The target was an aminotransferase class I/II-fold enzyme from Achromobacter, dependent on pyridoxal phosphate; the sequence used may be only one domain of it.

Target sequence: MPRNQAFQRRRDDCLDALNAIEGIHCRTPEGAFYLFPSCEGLIGRTTPQGRVLKSDVHVSQFFLEAAHVAVVPGSAFGAEGYFRISFATSDERLAQACKRLRDTCDTLD

The site on this enzyme was built from helices and loops and mixed two kinds of surface. One was greasy, with Phe7, Phe33, Val71, Val72, Pro73, Ala76, Phe77 and Ala88. The other was positively charged, with Arg3, Arg10, Arg84 and Arg93. The binder was an antibody Fv, a heavy and a light variable domain, numbered sequentially along each chain.

Starting antibody, heavy chain then light chain: VH: QVQLKESGPGLVAPSQSLSITCTVSGFPLTGYLIHWVRQPPGKGLEWLGVIGNGIPLEYNSALMSRLSINRDNSKSQVFLKLNSLQTDDTAIYYCAREDDEDGILLDYWGQGTLVTVSA VL: DIQMTQSPASLSASVGETVTITCRASENIDFFVAWYQHKQGKSPQLLVYNADDLAEGVPSRFSGSGSGTQFSLKINSLQPEDFGSYYCQHLDTPIVTFGGGTKLEIK

In its modelled complex, heavy Leu33, Asn53, Ile55 and Leu57 lay along the target's 72 to 77 stretch, while light Phe31 and Phe32 rested against Phe7. Acidic residues faced the arginines: heavy Glu98 met Arg84, light Asp52 met Arg3, light Asp30 met Arg10, and light Glu27 and Asp92 met Arg93. Every structure and every outcome below was computed by a prediction model; nobody measured binding.

The first mutant carried one heavy-chain substitution, I104K. Ile104, in the third heavy loop, made only light contact with the target's Tyr34 and Ala88. The mutant was inferior by the score, so the parent sequence stayed as it was. Lys104 lay against Ala88 and its side chain hydrogen-bonded to that residue's backbone, but light Asn28 lost its contact with Ser90. A likely reason is that a charged lysine suits a nonpolar neighbor such as Ala88 less well than isoleucine does.

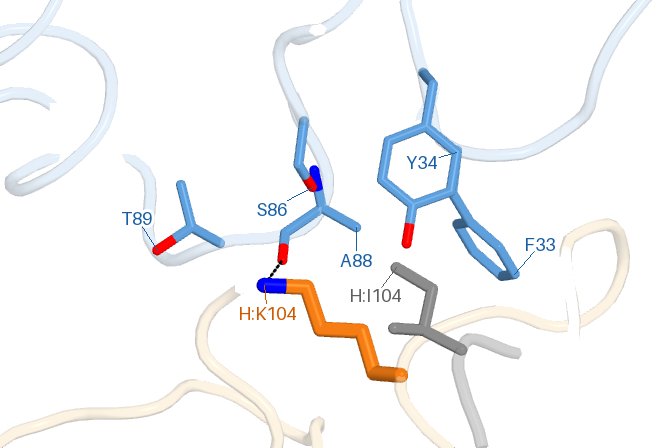
Heavy I104K, with the old side chain in gray, the new one in orange and the target's Phe33, Tyr34, Ser86, Ala88 and Thr89 in blue. Here and below, any dashes link polar atoms that lie close in one sampled model; the text counts only contacts that most of the models share.

The next mutant combined heavy N53H with light F31H and D92N. Heavy Asn53 shared a backbone-to-backbone hydrogen bond with Ala76 and rested on it, light Phe31 covered Arg3 and Phe7, and light Asp92 formed a salt bridge with Arg93. By the model, this mutant was far less likely to bind, and the parent was kept. The prediction gave no trustworthy placement for the three new residues, so their contacts could not be read. The loss of Asp92's negative charge opposite an arginine probably hurt, though the three effects could not be separated.

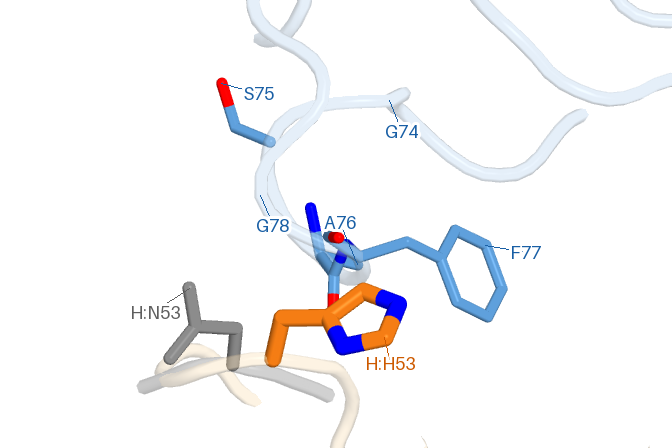
Heavy N53H, laid onto the parent's pose, near the target's Gly74, Ser75, Ala76, Phe77 and Gly78.

Three substitutions came together again in heavy L105T, light D30N and light P94L. Heavy Leu105 had no steady contact with the target, light Asp30 held its salt bridge with Arg10, and light Pro94 only grazed Ala70. This mutant was superior by the score and became the new parent sequence. Asn30 kept just a loose contact with Arg10, Thr89 and Asp91, and Thr105 still touched nothing steadily. Leu94 settled against Val72, and neighboring light Thr93 now rested on Ala70. Some contacts disappeared: heavy Ile55 with Ser75, heavy Leu57 with Val72, and light Phe32 with Thr89. The nonpolar match between Leu94 and Val72 may have outweighed these losses, but the combination did not show which substitution mattered.

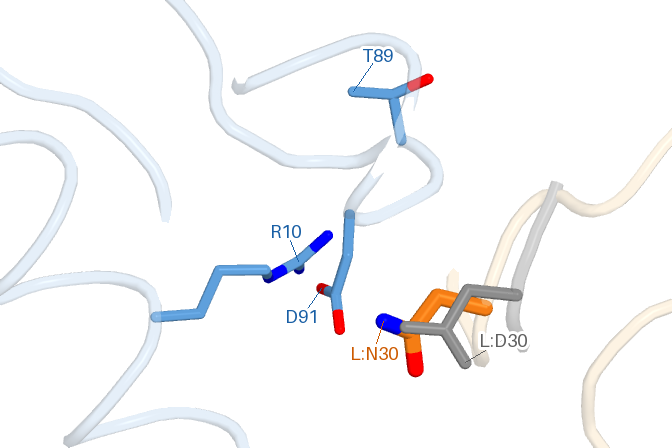
Light D30N near the target's Arg10, Thr89 and Asp91.

Light L94G then tested one of those positions alone, removing the leucine that lay against Val72. The score placed the mutant far below its parent, which was retained. Gly94 had only a faint contact with Arg84, although heavy Ile55 regained Ser75. Glycine has no side chain to cover a valine, which probably explains much of the drop. This supported leucine over glycine here, without showing how leucine alone compared with the original proline.

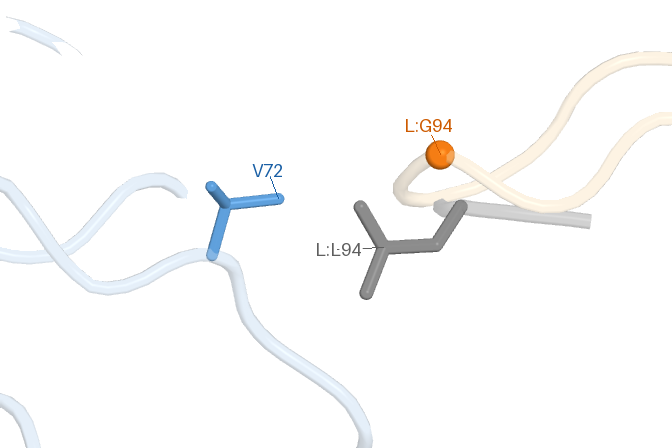
Light L94G beside the target's Val72.

Another triple mutant joined heavy L57Y to light N50R and D53S. Heavy Leu57 sat on Pro73 and Ala76. Light Asn50 used its backbone to hydrogen-bond to Arg3 and also lay against Phe33, while light Asp53 came only loosely near Arg3. The mutant was much less likely to bind, by the model, and the parent did not change. None of the new residues was placed with confidence. One plausible problem was the positive charge of the new arginine so close to the target's Arg3, but the other two substitutions may have contributed.

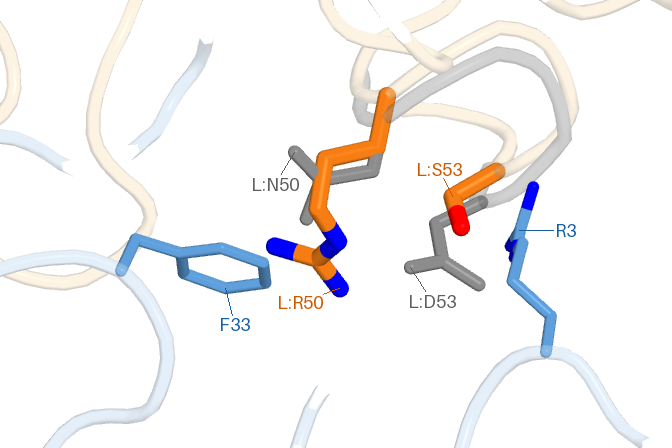
Light N50R and D53S near the target's Arg3 and Phe33.

In the heavy chain, T30V, N53T and D100V were made together. Thr30 lightly met Ala76, Phe77 and Gly78; Asn53 held Ala76 through its backbone hydrogen bond and by contact; Asp100 only brushed Tyr34. The result was inferior by the score, and the parent carried on. Thr53 kept both of Asn53's interactions and added a side-chain hydrogen bond to Ala76's backbone. Val30 kept a slight contact with Phe77 alone, and Val100 had none that was steady. An added hydrogen bond therefore did not ensure a better prediction, and these contacts did not reveal which substitution was responsible.

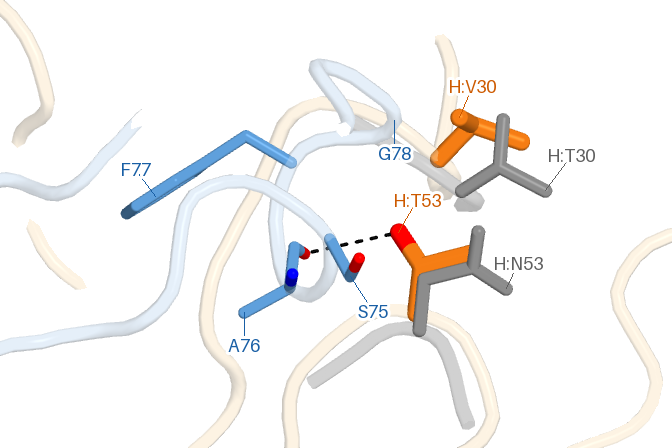
Heavy T30V and N53T near the target's Ser75, Ala76, Phe77 and Gly78.

The following mutant held heavy G52V and G103M with light F32L. The two glycines lightly touched Ala76 and Phe33 respectively, and light Phe32 lay against Phe7, Phe33 and Ala88. The model rated this mutant far less likely to bind, leaving the parent in place. The new side chains had no reliable modelled position. Adding bulk where glycines had sat close to the target may have caused crowding, but the change at light 32 was mixed in with it.

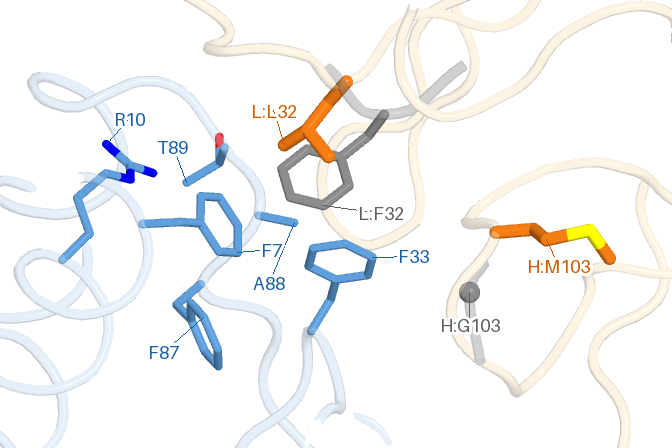
Heavy G103M and light F32L near the target's Phe7, Arg10, Phe33, Phe87, Ala88 and Thr89.

Heavy I104V was next combined with light N30Q and D53Q. In the current parent, heavy Ile104 rested on Tyr34 and Ala88, while light Asn30 was loosely near Arg10, Thr89 and Asp91, and light Asp53 loosely near Arg3. Again the mutant was inferior by the score, and it was not adopted. Gln30 gained side-chain hydrogen bonds to Arg10 and to the backbone of Thr89, which it also covered. Gln53 changed little, and Val104 kept only a faint contact with Ala88. Valine's smaller nonpolar surface could account for part of the loss, although the three changes were not tested apart.

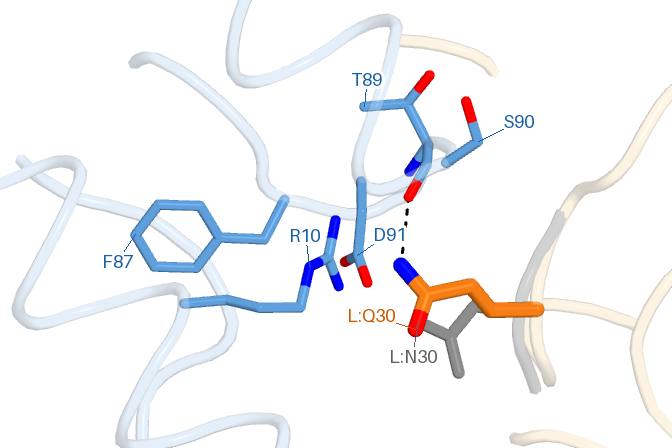
Light N30Q near the target's Arg10, Phe87, Thr89, Ser90 and Asp91.

Light H90Q was a single substitution in the third light loop, where His90 lightly touched Ala88. The mutant came out less likely to bind, by the model, and the parent was unchanged. Gln90 had no steady contact with the target. The lost contact was so small that it hardly explained the result.

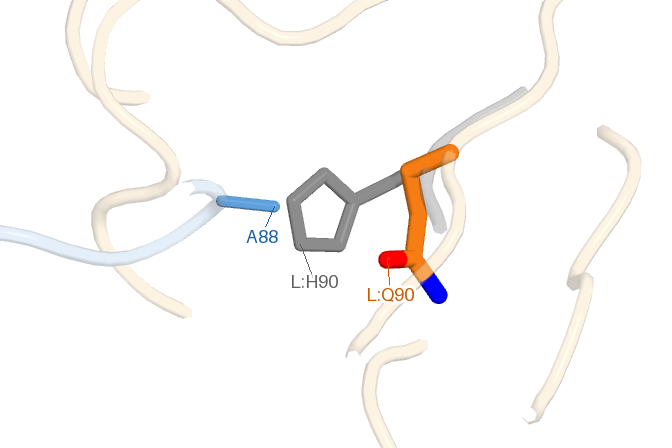
Light H90Q beside the target's Ala88.

Nearby, light T93F replaced a threonine that rested on Ala70 and Val71 while its backbone hydrogen-bonded to Arg84. This mutant was far inferior by the score, so Thr93 remained. Phe93 could not be placed with confidence. Its much larger side chain was probably too bulky for a position where threonine sat close to the target.

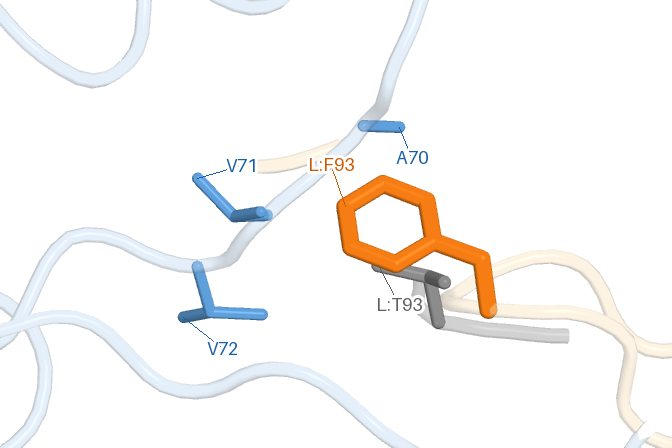
Light T93F near the target's Ala70, Val71 and Val72.

Heavy N53W returned to the residue that met Ala76 through a backbone-to-backbone hydrogen bond and close contact. The score hardly moved: this mutant was neither clearly superior nor clearly inferior, and the parent sequence was kept. Trp53 retained the backbone hydrogen bond but not the closer contact with Ala76. Elsewhere, heavy Asp102 gained a side-chain hydrogen bond to Phe33's backbone and lay against that residue, as did heavy Ile104. These gains may have offset the loss at Ala76.

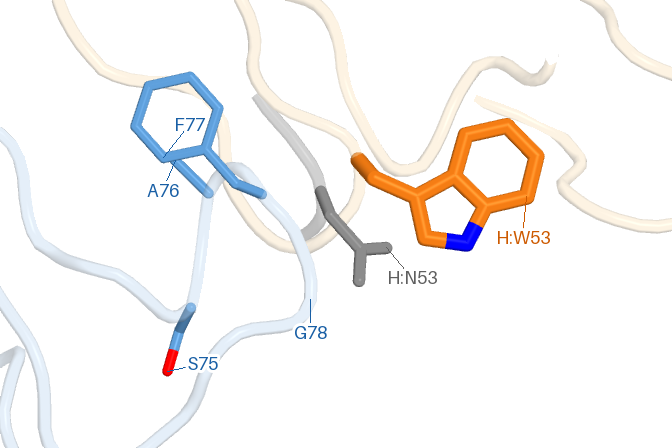
Heavy N53W near the target's Ser75, Ala76, Phe77 and Gly78.

Heavy E58D shortened an acidic side chain by one carbon at a position with no steady target contact. By the model, the mutant was more likely to bind, and it became the new parent sequence. Asp58 also touched nothing on the target. Heavy Asp102, however, now hydrogen-bonded through its side chain to Phe33's backbone and rested on Phe33. An indirect effect on the heavy chain's shape was possible, but the contacts did not prove it, particularly as the same Asp102 contacts had appeared with Trp53 without a gain.

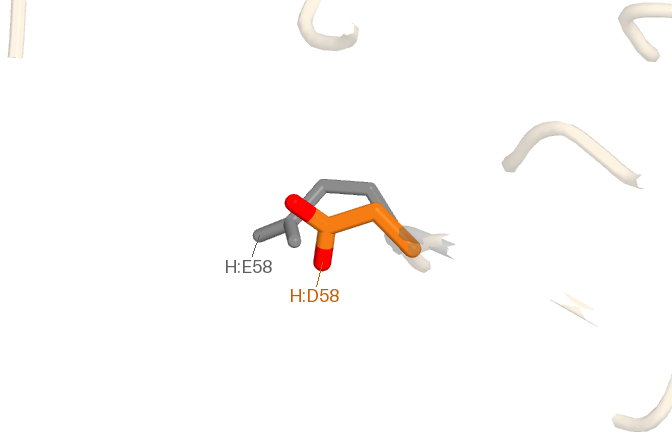
Heavy E58D, with no target residue close enough to be drawn.

Heavy E98F changed the glutamate that formed a salt bridge with Arg84. The mutant was far less likely to bind, by the model, and Glu98 stayed. Phe98 lay against Arg84, and heavy Asp100 moved in to form a salt bridge with that arginine and to touch Tyr34. Meanwhile, heavy Asp102 lost its contacts with Phe33, and light Thr93 lost its backbone hydrogen bond to Arg84. Phenylalanine cannot supply the negative charge that glutamate offered, and the substitute from Asp100 apparently did not make up for it.

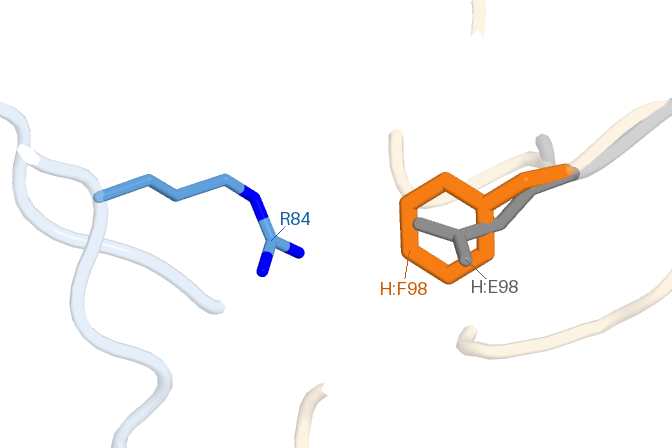
Heavy E98F beside the target's Arg84.

Heavy L57E and D102G were joined by light N50D. Leu57 rested on Pro73 and Ala76, Asp102 hydrogen-bonded through its side chain to the backbones of Ala32 and Phe33, and light Asn50 made its backbone hydrogen bond to Arg3 and lay on Phe33. The score put this mutant far below the parent, which stood. Asp50 preserved both of Asn50's interactions, but Glu57 had no steady contact, Gly102 only skimmed Phe33 and Tyr34, and light Thr93 lost its hydrogen bond to Arg84. Glycine could not replace the side-chain hydrogen bonds of Asp102, a likely part of the loss, though not one that could be isolated.

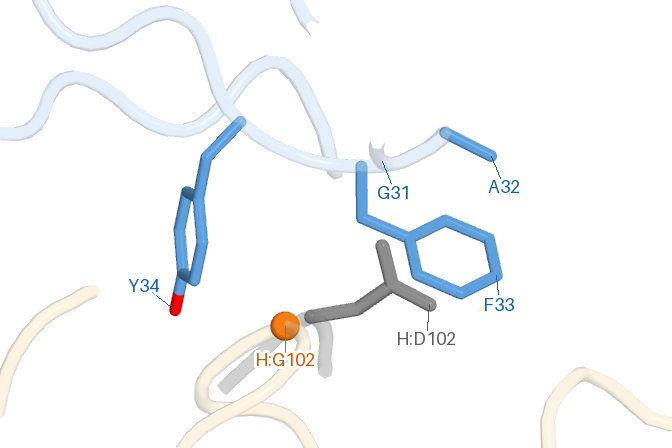
Heavy D102G near the target's Gly31, Ala32, Phe33 and Tyr34.

Light F32L now appeared on its own, at the residue covering Phe7, Phe33 and Ala88. It was far inferior by the score, and Phe32 was retained. Leu32 still rested on Phe33 and Ala88 but no longer reached Phe7, and heavy Asp102 lost its hydrogen bond to Phe33. Leucine is smaller and lacks an aromatic ring, which probably made it a poorer partner for the two target phenylalanines.

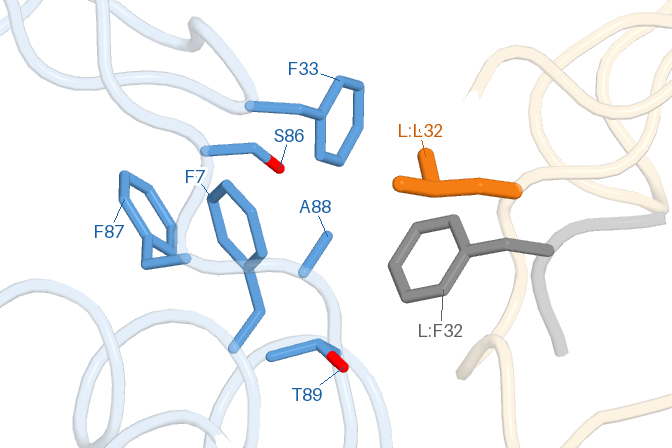
Light F32L near the target's Phe7, Phe33, Ser86, Phe87, Ala88 and Thr89.

Heavy Y32L and G103L were tried with light T93R. Heavy Tyr32 slightly touched Ala76, heavy Gly103 slightly touched Arg84, and light Thr93 held Ala70, Val71 and Arg84 as before. This mutant was much less likely to bind, by the model, and was set aside. No new side chain had a dependable position. Large arginine may have been a poor fit in threonine's place, as phenylalanine seemed to be, but the heavy-chain changes clouded the comparison.

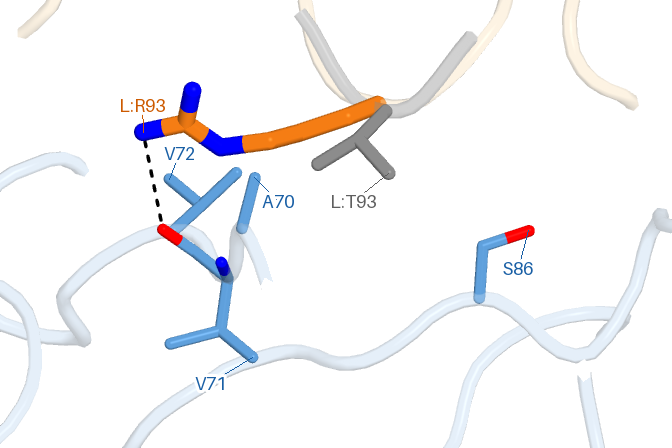
Light T93R near the target's Ala70, Val71, Val72 and Ser86.

Three light-chain substitutions, N30W, F31W and D52A, were then made together. Asn30 was loosely near Phe7, Arg10, Thr89, Ser90 and Asp91; Phe31 lay against Arg3, Phe7 and Phe33; Asp52 formed a salt bridge with Arg3. The mutant was far inferior by the score, and the parent persisted. The new residues could not be positioned reliably. Alanine cannot pair with Arg3's charge, a probable cost, but the two added tryptophans could also have mattered.

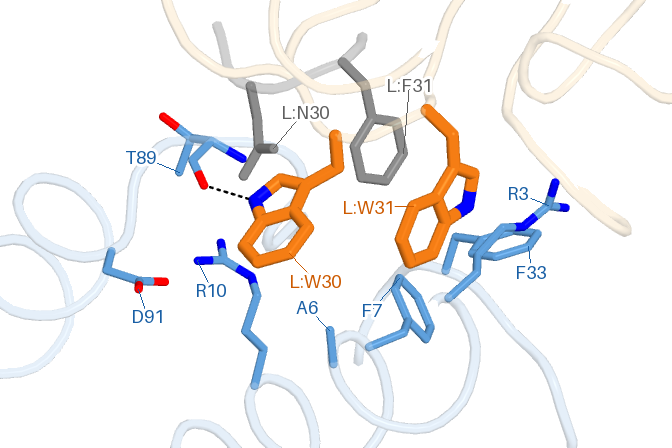
Light N30W and F31W near the target's Arg3, Ala6, Phe7, Arg10, Phe33, Thr89 and Asp91.

Light F31L isolated the phenylalanine that covered Arg3, Phe7 and Phe33. By the model, this mutant was far less likely to bind, and Phe31 was kept. Leu31 touched only Arg3. Heavy Asp100 gained a hydrogen bond to Tyr34, but heavy Asp102 lost Phe33 and light Asp92 lost its salt bridge with Arg93. The smaller, nonaromatic side chain probably could not cover both target phenylalanines.

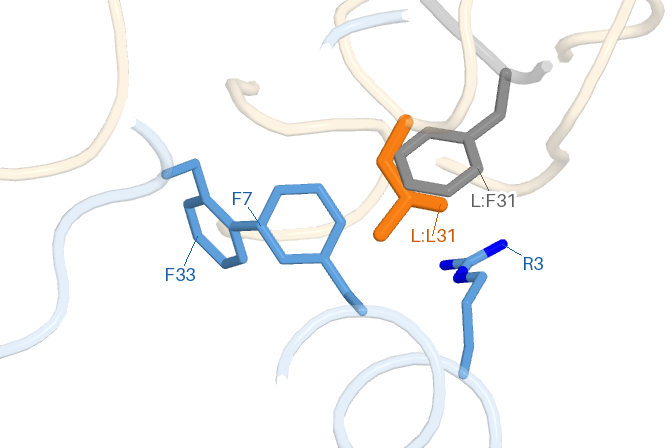
Light F31L near the target's Arg3, Phe7 and Phe33.

The best design was therefore the parent that had gained heavy E58D, on top of heavy L105T, light D30N and light P94L. It was far superior to the starting antibody by the score, though its modelled interface earned only moderate confidence.

Final antibody, heavy chain then light chain: VH: QVQLKESGPGLVAPSQSLSITCTVSGFPLTGYLIHWVRQPPGKGLEWLGVIGNGIPLDYNSALMSRLSINRDNSKSQVFLKLNSLQTDDTAIYYCAREDDEDGITLDYWGQGTLVTVSA VL: DIQMTQSPASLSASVGETVTITCRASENINFFVAWYQHKQGKSPQLLVYNADDLAEGVPSRFSGSGSGTQFSLKINSLQPEDFGSYYCQHLDTLIVTFGGGTKLEIK

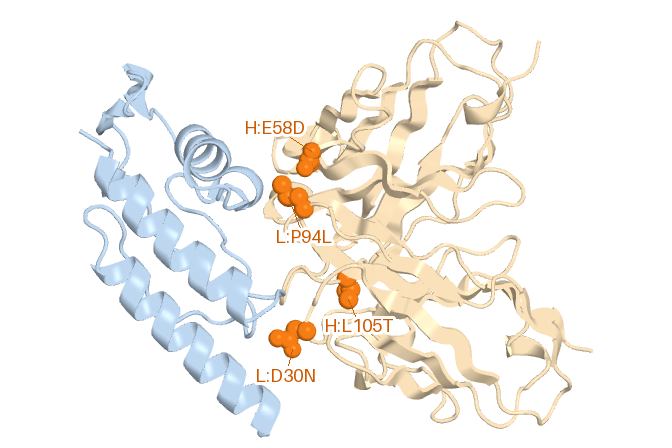
The whole final complex, with the target in pale blue, the binder in pale orange and the side chains that differ from the start as orange spheres.

For this target, the predictions favored a binder that paired aromatic and other nonpolar side chains with the greasy patches and acidic ones with the arginines. The clearest demands were at light 31 and 32, where phenylalanine covered Phe7 and Phe33 and leucine alone was much worse at either position. Heavy 98 favored glutamate opposite Arg84 over phenylalanine. Light Asp52 and Asp92 likewise faced Arg3 and Arg93, but their replacements were tested only in combinations, so their individual value was less certain; light Glu27, also paired with Arg93, was never changed.

Light 93 favored small threonine over phenylalanine, and light 94 favored leucine over glycine beside Val72. Heavy 104 favored isoleucine over lysine, with valine also appearing in a weaker combination. Heavy Leu57 suited Pro73 and Ala76, and heavy Asp102 suited the backbone near Phe33, but the evidence against their replacements came from mixed mutants. Heavy 53 was more forgiving: its backbone bond to Ala76 survived a change to tryptophan with little predicted effect. Heavy 58 favored aspartate over glutamate without any direct contact to explain it.

The predictions advised against trimming the light-chain phenylalanines, removing the acid opposite Arg84 or placing a bulky side chain at light 93. They also gave reason for caution about filling heavy Gly52 or Gly103, though never in isolation. Finally, new hydrogen bonds were no guarantee of a better design, since some mutants gained them and still fell behind.